User: Which surface of the target does the binder cover? The target is ANL27 from Synechococcus elongatus, and the starting design is a 76-residue helical minibinder.

Target: MTAREFLRDVRQFFPNAGLRNASPQKHAAYCAEHETFICYNLETQCWLIETAFDYIFENELTQAVSQMSTARRPRTLATV

Starting design: SEEARRALVRGLKTMYDFASEARDEEAAERIIEAGMRKLRRRGKLDDFSEEEVEEYMEEALEAALADIVLRRLRGQ

Advisor: The site is a patch of strands and their adjoining loops, with a helix at its edge, where aromatic and aliphatic side chains lie among polar, often acidic ones. All structures and binding outcomes here come from computer prediction, not measurement. Each trial is compared with the parent, the best design so far, initially the starting sequence.

User: What does A27K+I31M do in the binder's second helix?

Advisor: The parent has no reliable placement on the target, so neither old residue has known contacts. The predicted effect is negative. Adding a charge and a more flexible hydrophobic chain leaves the placement uncertain, and both mutations are dropped.

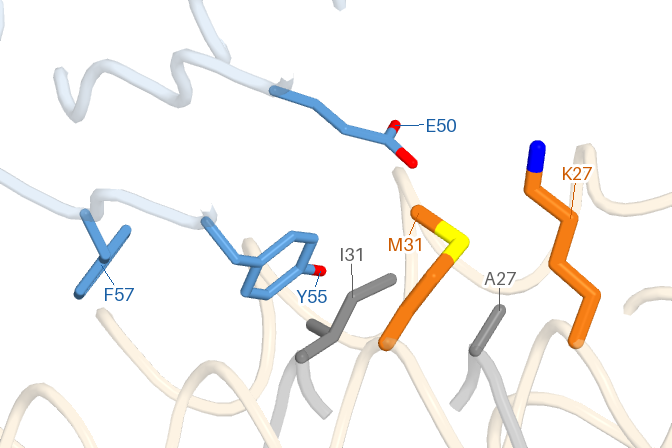
I31M and A27K near target E50, Y55 and F57, with old side chains gray, new ones orange and target residues blue. Throughout, dashed lines are the polar contacts of just the one model drawn; the text counts only contacts that most of the models share.

User: And I31Y+R41D, in the same helix?

Advisor: This swaps an aliphatic chain for a ring and reverses a charge, at positions with no established partners. It comes out behind in the prediction. The binder remains unplaced, so contacts cannot show which mutation is responsible.

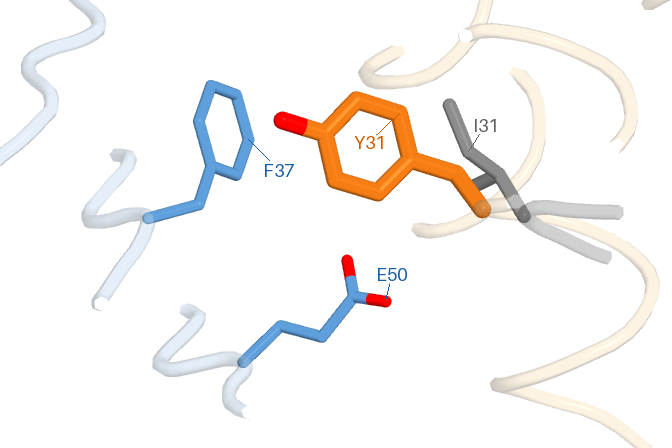
I31Y with target F37 and E50, the old binder overlaid on the new pose.

User: How about A34V+R37M?

Advisor: Both sit in the second helix, their contacts unknown. The pair is a predicted loss, again without a trustworthy pose. Making this stretch more hydrophobic in this way does not appear to anchor it.

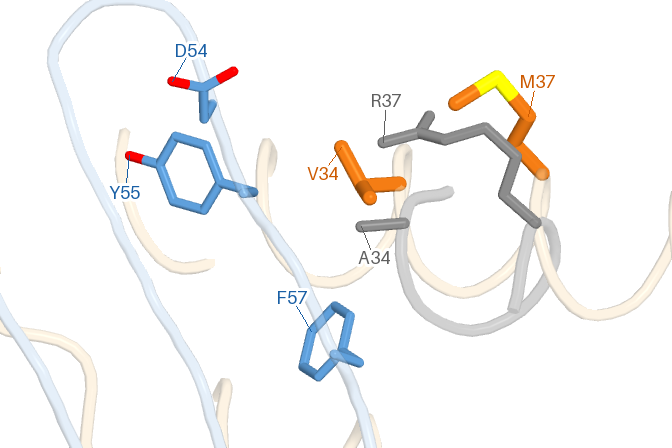
A34V and R37M with target D54, Y55 and F57.

User: What happens with F18D, in the first helix?

Advisor: The parent's F18 has no assignable partner. The variant is expected to be a weaker binder. Its pose is unresolved too, but a small charged group plausibly gives up hydrophobic packing that the ring could supply.

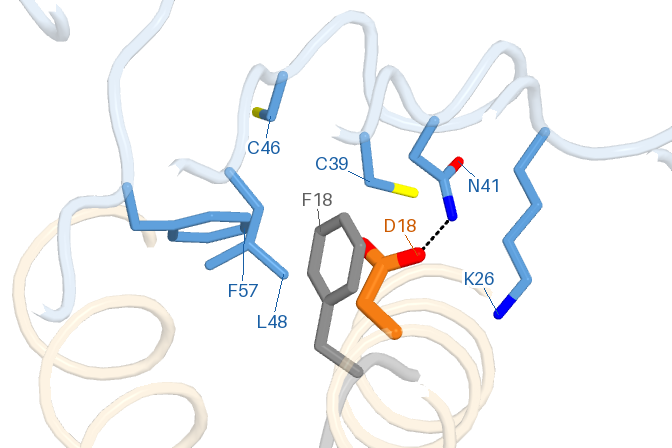
F18D with target K26, C39, N41, C46, L48 and F57.

User: And F18W+A34I?

Advisor: These enlarge a side chain on each of the first two helices, where the old contacts are undefined. The combination is predicted to destabilize the complex. No dependable pose emerges; the extra bulk may fit poorly, though neither mutation is tested alone.

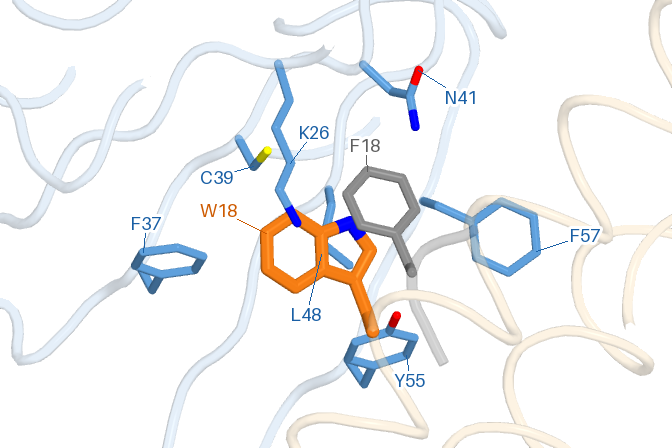
F18W with target K26, F37, C39, N41, L48, Y55 and F57.

User: What about V53I, in the third helix?

Advisor: It adds a carbon to a valine with no known partner. The prediction is essentially unchanged, and the parent stays. I53 makes no lasting contact with the target, which may be why it matters little.

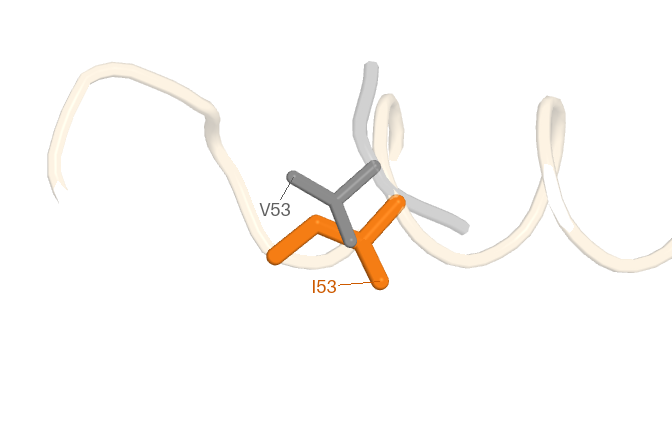
V53I, with no target residue near enough to draw.

User: What does I31V+K38Y do?

Advisor: It shortens one second-helix residue and makes another aromatic, neither having defined contacts beforehand. The variant is predicted to be about level with the parent and is not kept. It does have a pose, however: V31 rests against target Y55 and F57, while Y38 lies on target C46, F57 and E58 and hydrogen bonds to N59. These contacts suggest the helix can cover the aromatic patch, but do not explain why no advantage follows.

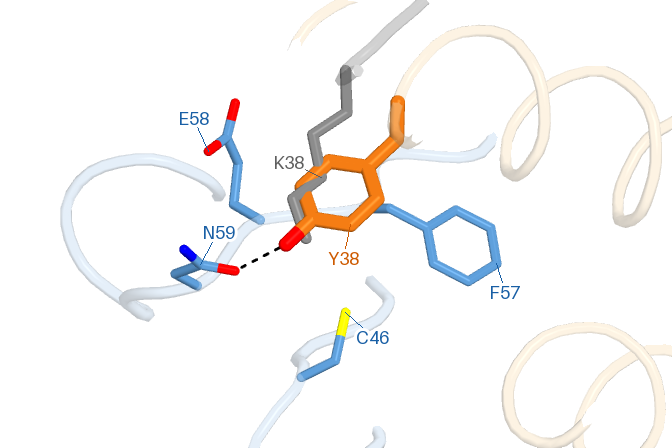
K38Y with target C46, F57, E58 and N59.

User: And K13N+F18L, in the first helix?

Advisor: With the parent still unplaced, what the lysine and phenylalanine touch is unknown. The predicted effect is negative, and the new pose is unreliable. Aspartate, tryptophan and leucine at binder position 18 have all appeared in losing variants, hinting that phenylalanine suits it, although only aspartate is tested alone.

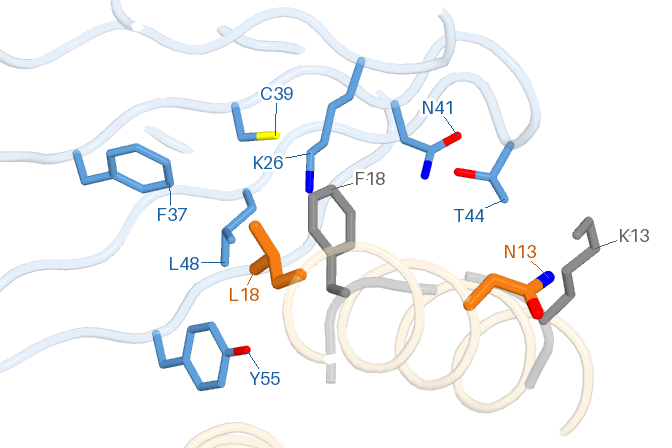
F18L and K13N with target K26, F37, C39, N41, T44, L48 and Y55.

User: How does R30I+K38Q fare?

Advisor: It removes two positive charges from the second helix, neither with an identified partner. This is a predicted loss. There is no clear pose to explain it, though less attraction to the acidic site is a possibility.

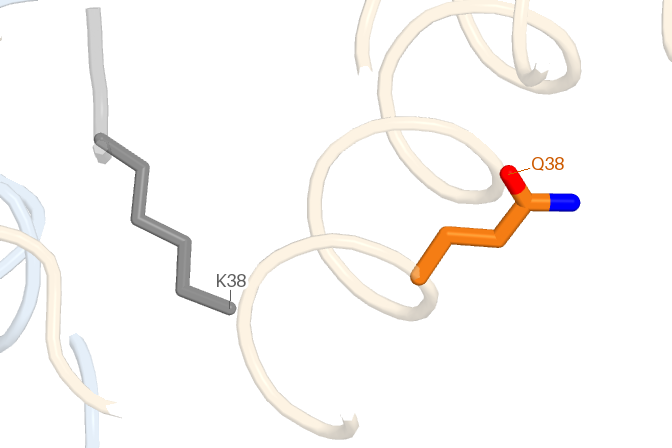
K38Q, with the old binder overlaid on the new pose and no target residue near enough to draw.

User: What about D17E+R41Y?

Advisor: An acid in the first helix lengthens and an arginine in the second becomes aromatic; their earlier contacts are undetermined. The variant falls behind in the prediction. Its placement stays doubtful, leaving the cause open.

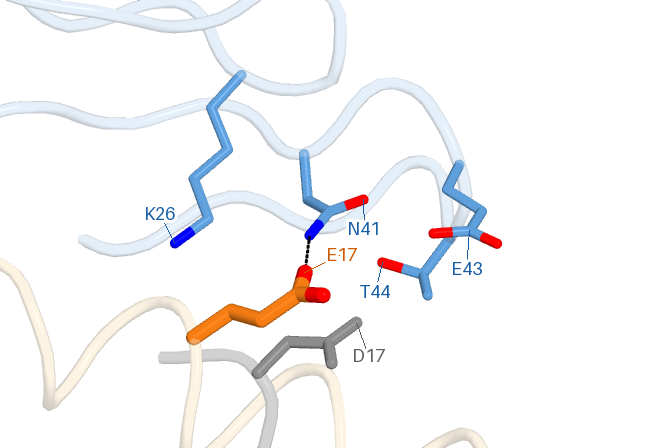
D17E with target K26, N41, E43 and T44.

User: And E21H+I31R?

Advisor: This replaces a first-helix acid and a second-helix hydrophobic residue, both without assigned contacts. A weaker binder is expected, and no firm pose appears. Arginine might sit badly where valine meets the target's rings, but the histidine could equally be responsible.

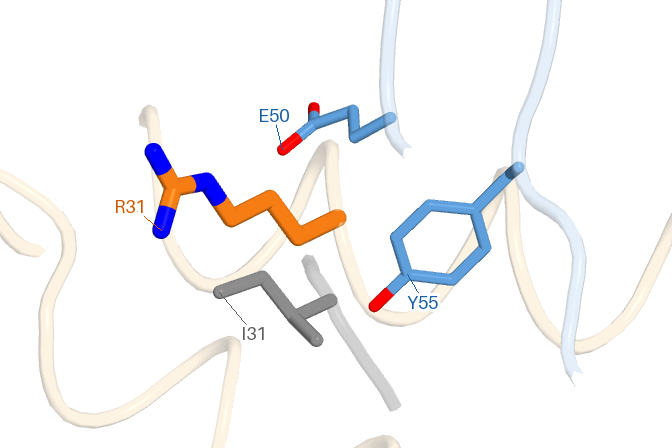
I31R with target E50 and Y55, the old binder overlaid on the new pose.

User: What does R41P do alone?

Advisor: Binder R41 lies late in the second helix, its partner unknown. The mutation is predicted to destabilize the complex, which remains poorly defined. Proline removes both the charge and a backbone hydrogen bond donor. Lost charge would fit all the substitutions tried here, and helix distortion may add to it.

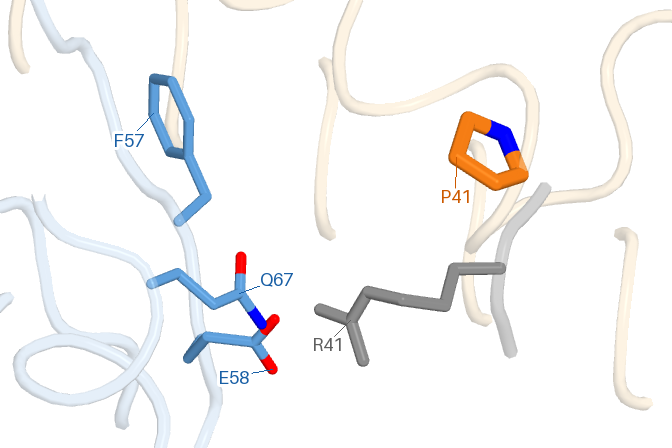
R41P with target F57, E58 and Q67.

User: How about D17L+I31E?

Advisor: The first helix loses an acid and the second gains one, where the parent's contacts are unresolved. The predicted effect is negative, with no convincing pose. Methionine, tyrosine, arginine and glutamate at binder position 31 all accompany losses, whereas valine accompanies a tie. A branched aliphatic chain may fit best, though every comparison includes another mutation.

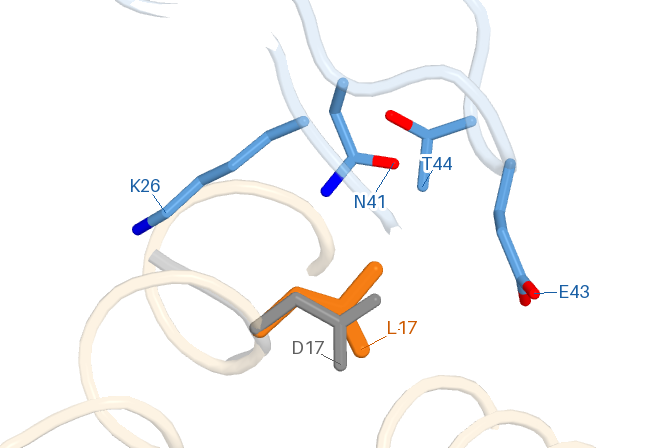
D17L with target K26, N41, E43 and T44.

User: And K38F+V69A?

Advisor: These change the second and third helices, at residues with no established contacts. The result is a large predicted gain, and this becomes the parent. The binder now has a defined pose, with F38 against target C46, F57, E58 and N59, while A69 has no persistent target contact. A nonpolar ring plausibly covers this patch better than lysine. Yet the earlier tyrosine variant only tied, and A69 could act through the binder's fold, so the credit belongs to the pair.

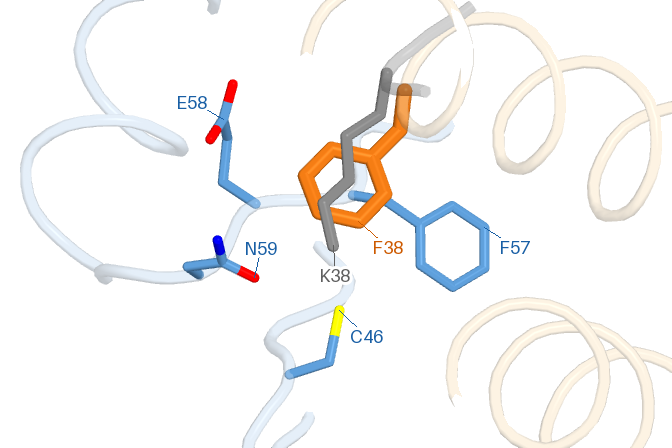
K38F with target C46, F57, E58 and N59.

User: What happens with E21D?

Advisor: Binder E21, in the first helix, forms a salt bridge with target K26. The mutation comes out ahead in the prediction and is carried forward. D21 keeps the bridge; elsewhere, binder R10 gains a hydrogen bond to the backbone of target T44, and binder F38 loses touch with target C46. The shorter acid may let the first helix settle slightly differently.

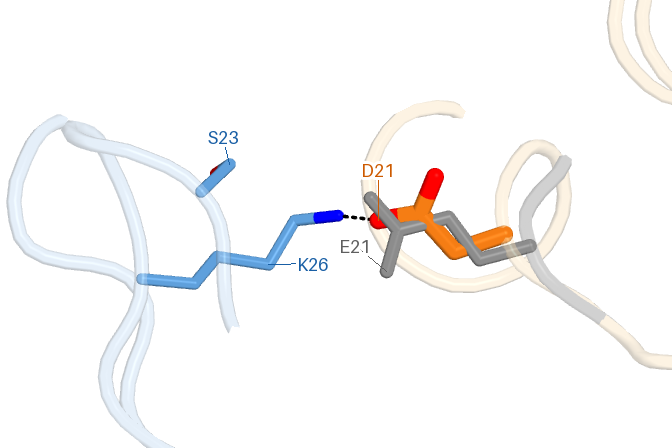
E21D with target S23 and K26.

User: What about M15F+A34E?

Advisor: Binder M15, in the first helix, just grazes target F57, and A34, in the second, sits against target Y55 and F57. The variant is expected to be a far weaker binder and is discarded. The pose is no longer reliable. Glutamate may force bulk and charge onto the rings, and a need for a small residue would also fit the earlier valine and isoleucine variants. F15 could cause crowding too, and the two effects cannot be separated.

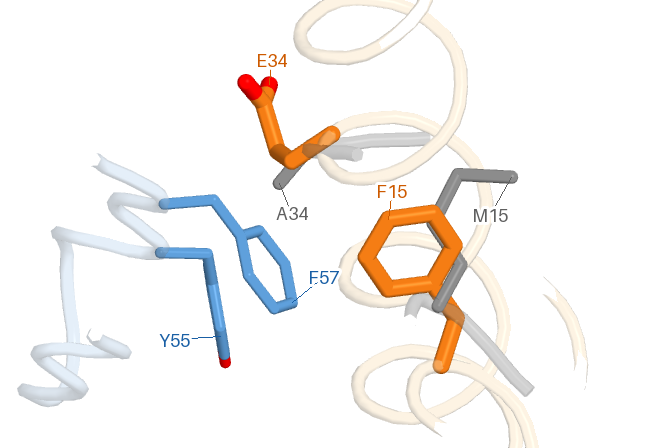
A34E and M15F with target Y55 and F57.

User: And R10K+A60V?

Advisor: Binder R10, in the first helix, leans on target T44 and hydrogen bonds to its backbone; A60, in the third, has no regular target contact. The pair is predicted to stabilize the complex and joins the parent. K10 retains both interactions and V60 makes no lasting contact, so the interface does not explain the gain. Better packing within the binder is one possibility.

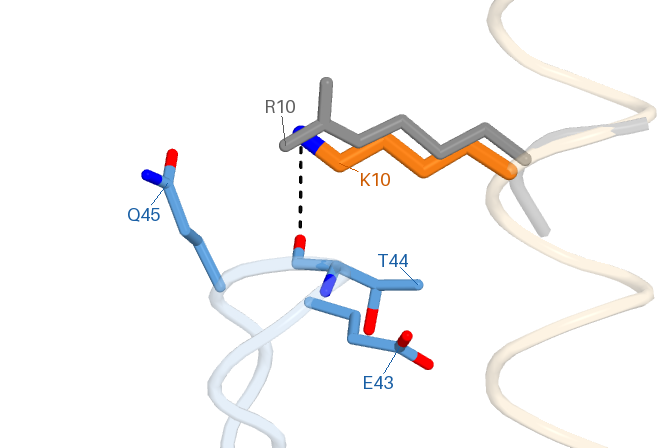
R10K with target E43, T44 and Q45.

User: What does F38H do?

Advisor: Binder F38 currently lies against target F57 and E58. Histidine is a predicted loss, so phenylalanine stays. H38 still meets both residues and adds hydrogen bonds to target N59 and the backbone of F57. A smaller, more polar ring probably costs more to bury than those bonds repay. A preference for nonpolar surface would also fit the lysine, glutamine and tyrosine variants.

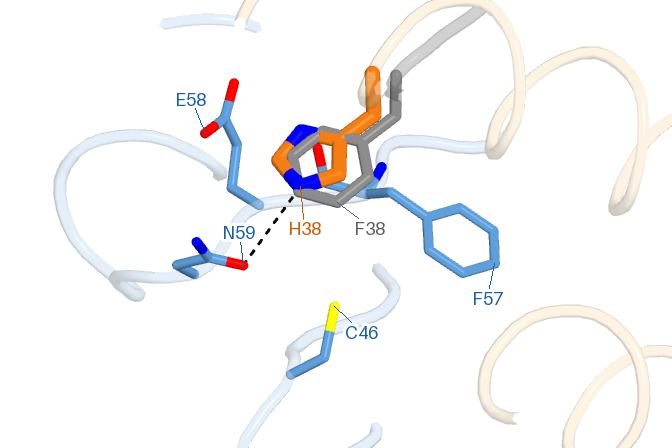
F38H with target C46, F57, E58 and N59.

User: Which design is best overall?

Advisor: The best carries R10K+E21D+K38F+A60V+V69A. It has a confidently modelled interface and is expected to be a much stronger binder than the start.

Final design: SEEARRALVKGLKTMYDFASDARDEEAAERIIEAGMRFLRRRGKLDDFSEEEVEEYMEEVLEAALADIALRRLRGQ

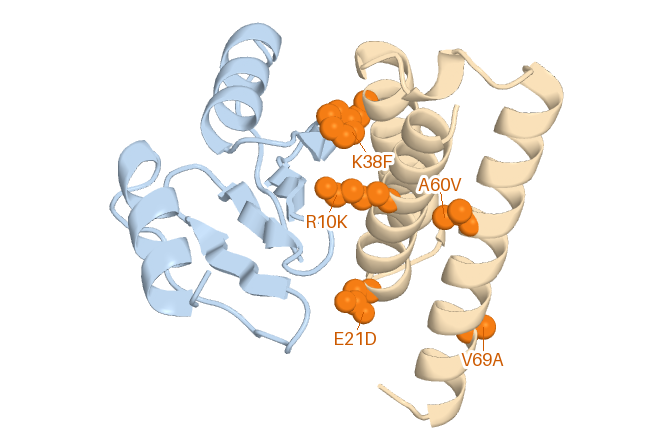
The final complex, with the target pale blue, the binder pale orange and side chains that differ from the start as orange spheres.

User: What does this target want from a binder?

Advisor: The predictions favor a hydrophobic center over target Y55 and F57. Binder I31 and A34 cover both rings, with T14, M15, F18 and F38 also meeting F57, and F18 reaching target K26, C39, N41 and L48. They point to phenylalanine at 18 and 38 and, more tentatively, a branched aliphatic chain at 31 and a small one at 34.

Around that center, the modelled interface pairs opposite charges: binder D21 with target K26, K13 with E43, R23 with E50, R37 with D54, and R41 and R42 with E58. Binder K10 and T14 hydrogen bond to target T44, R30 to the backbone of target F53, and D17 to target K26 and N41, although D17 lies close to the like-charged E43. Most of these are not tested individually.

The predictions argue against an acid at binder position 18, proline at 41 and histidine at 38. On the weaker evidence of paired mutations, they also disfavor charge at 31 and bulk or charge at 34, where the binder lies on the target's aromatic rings.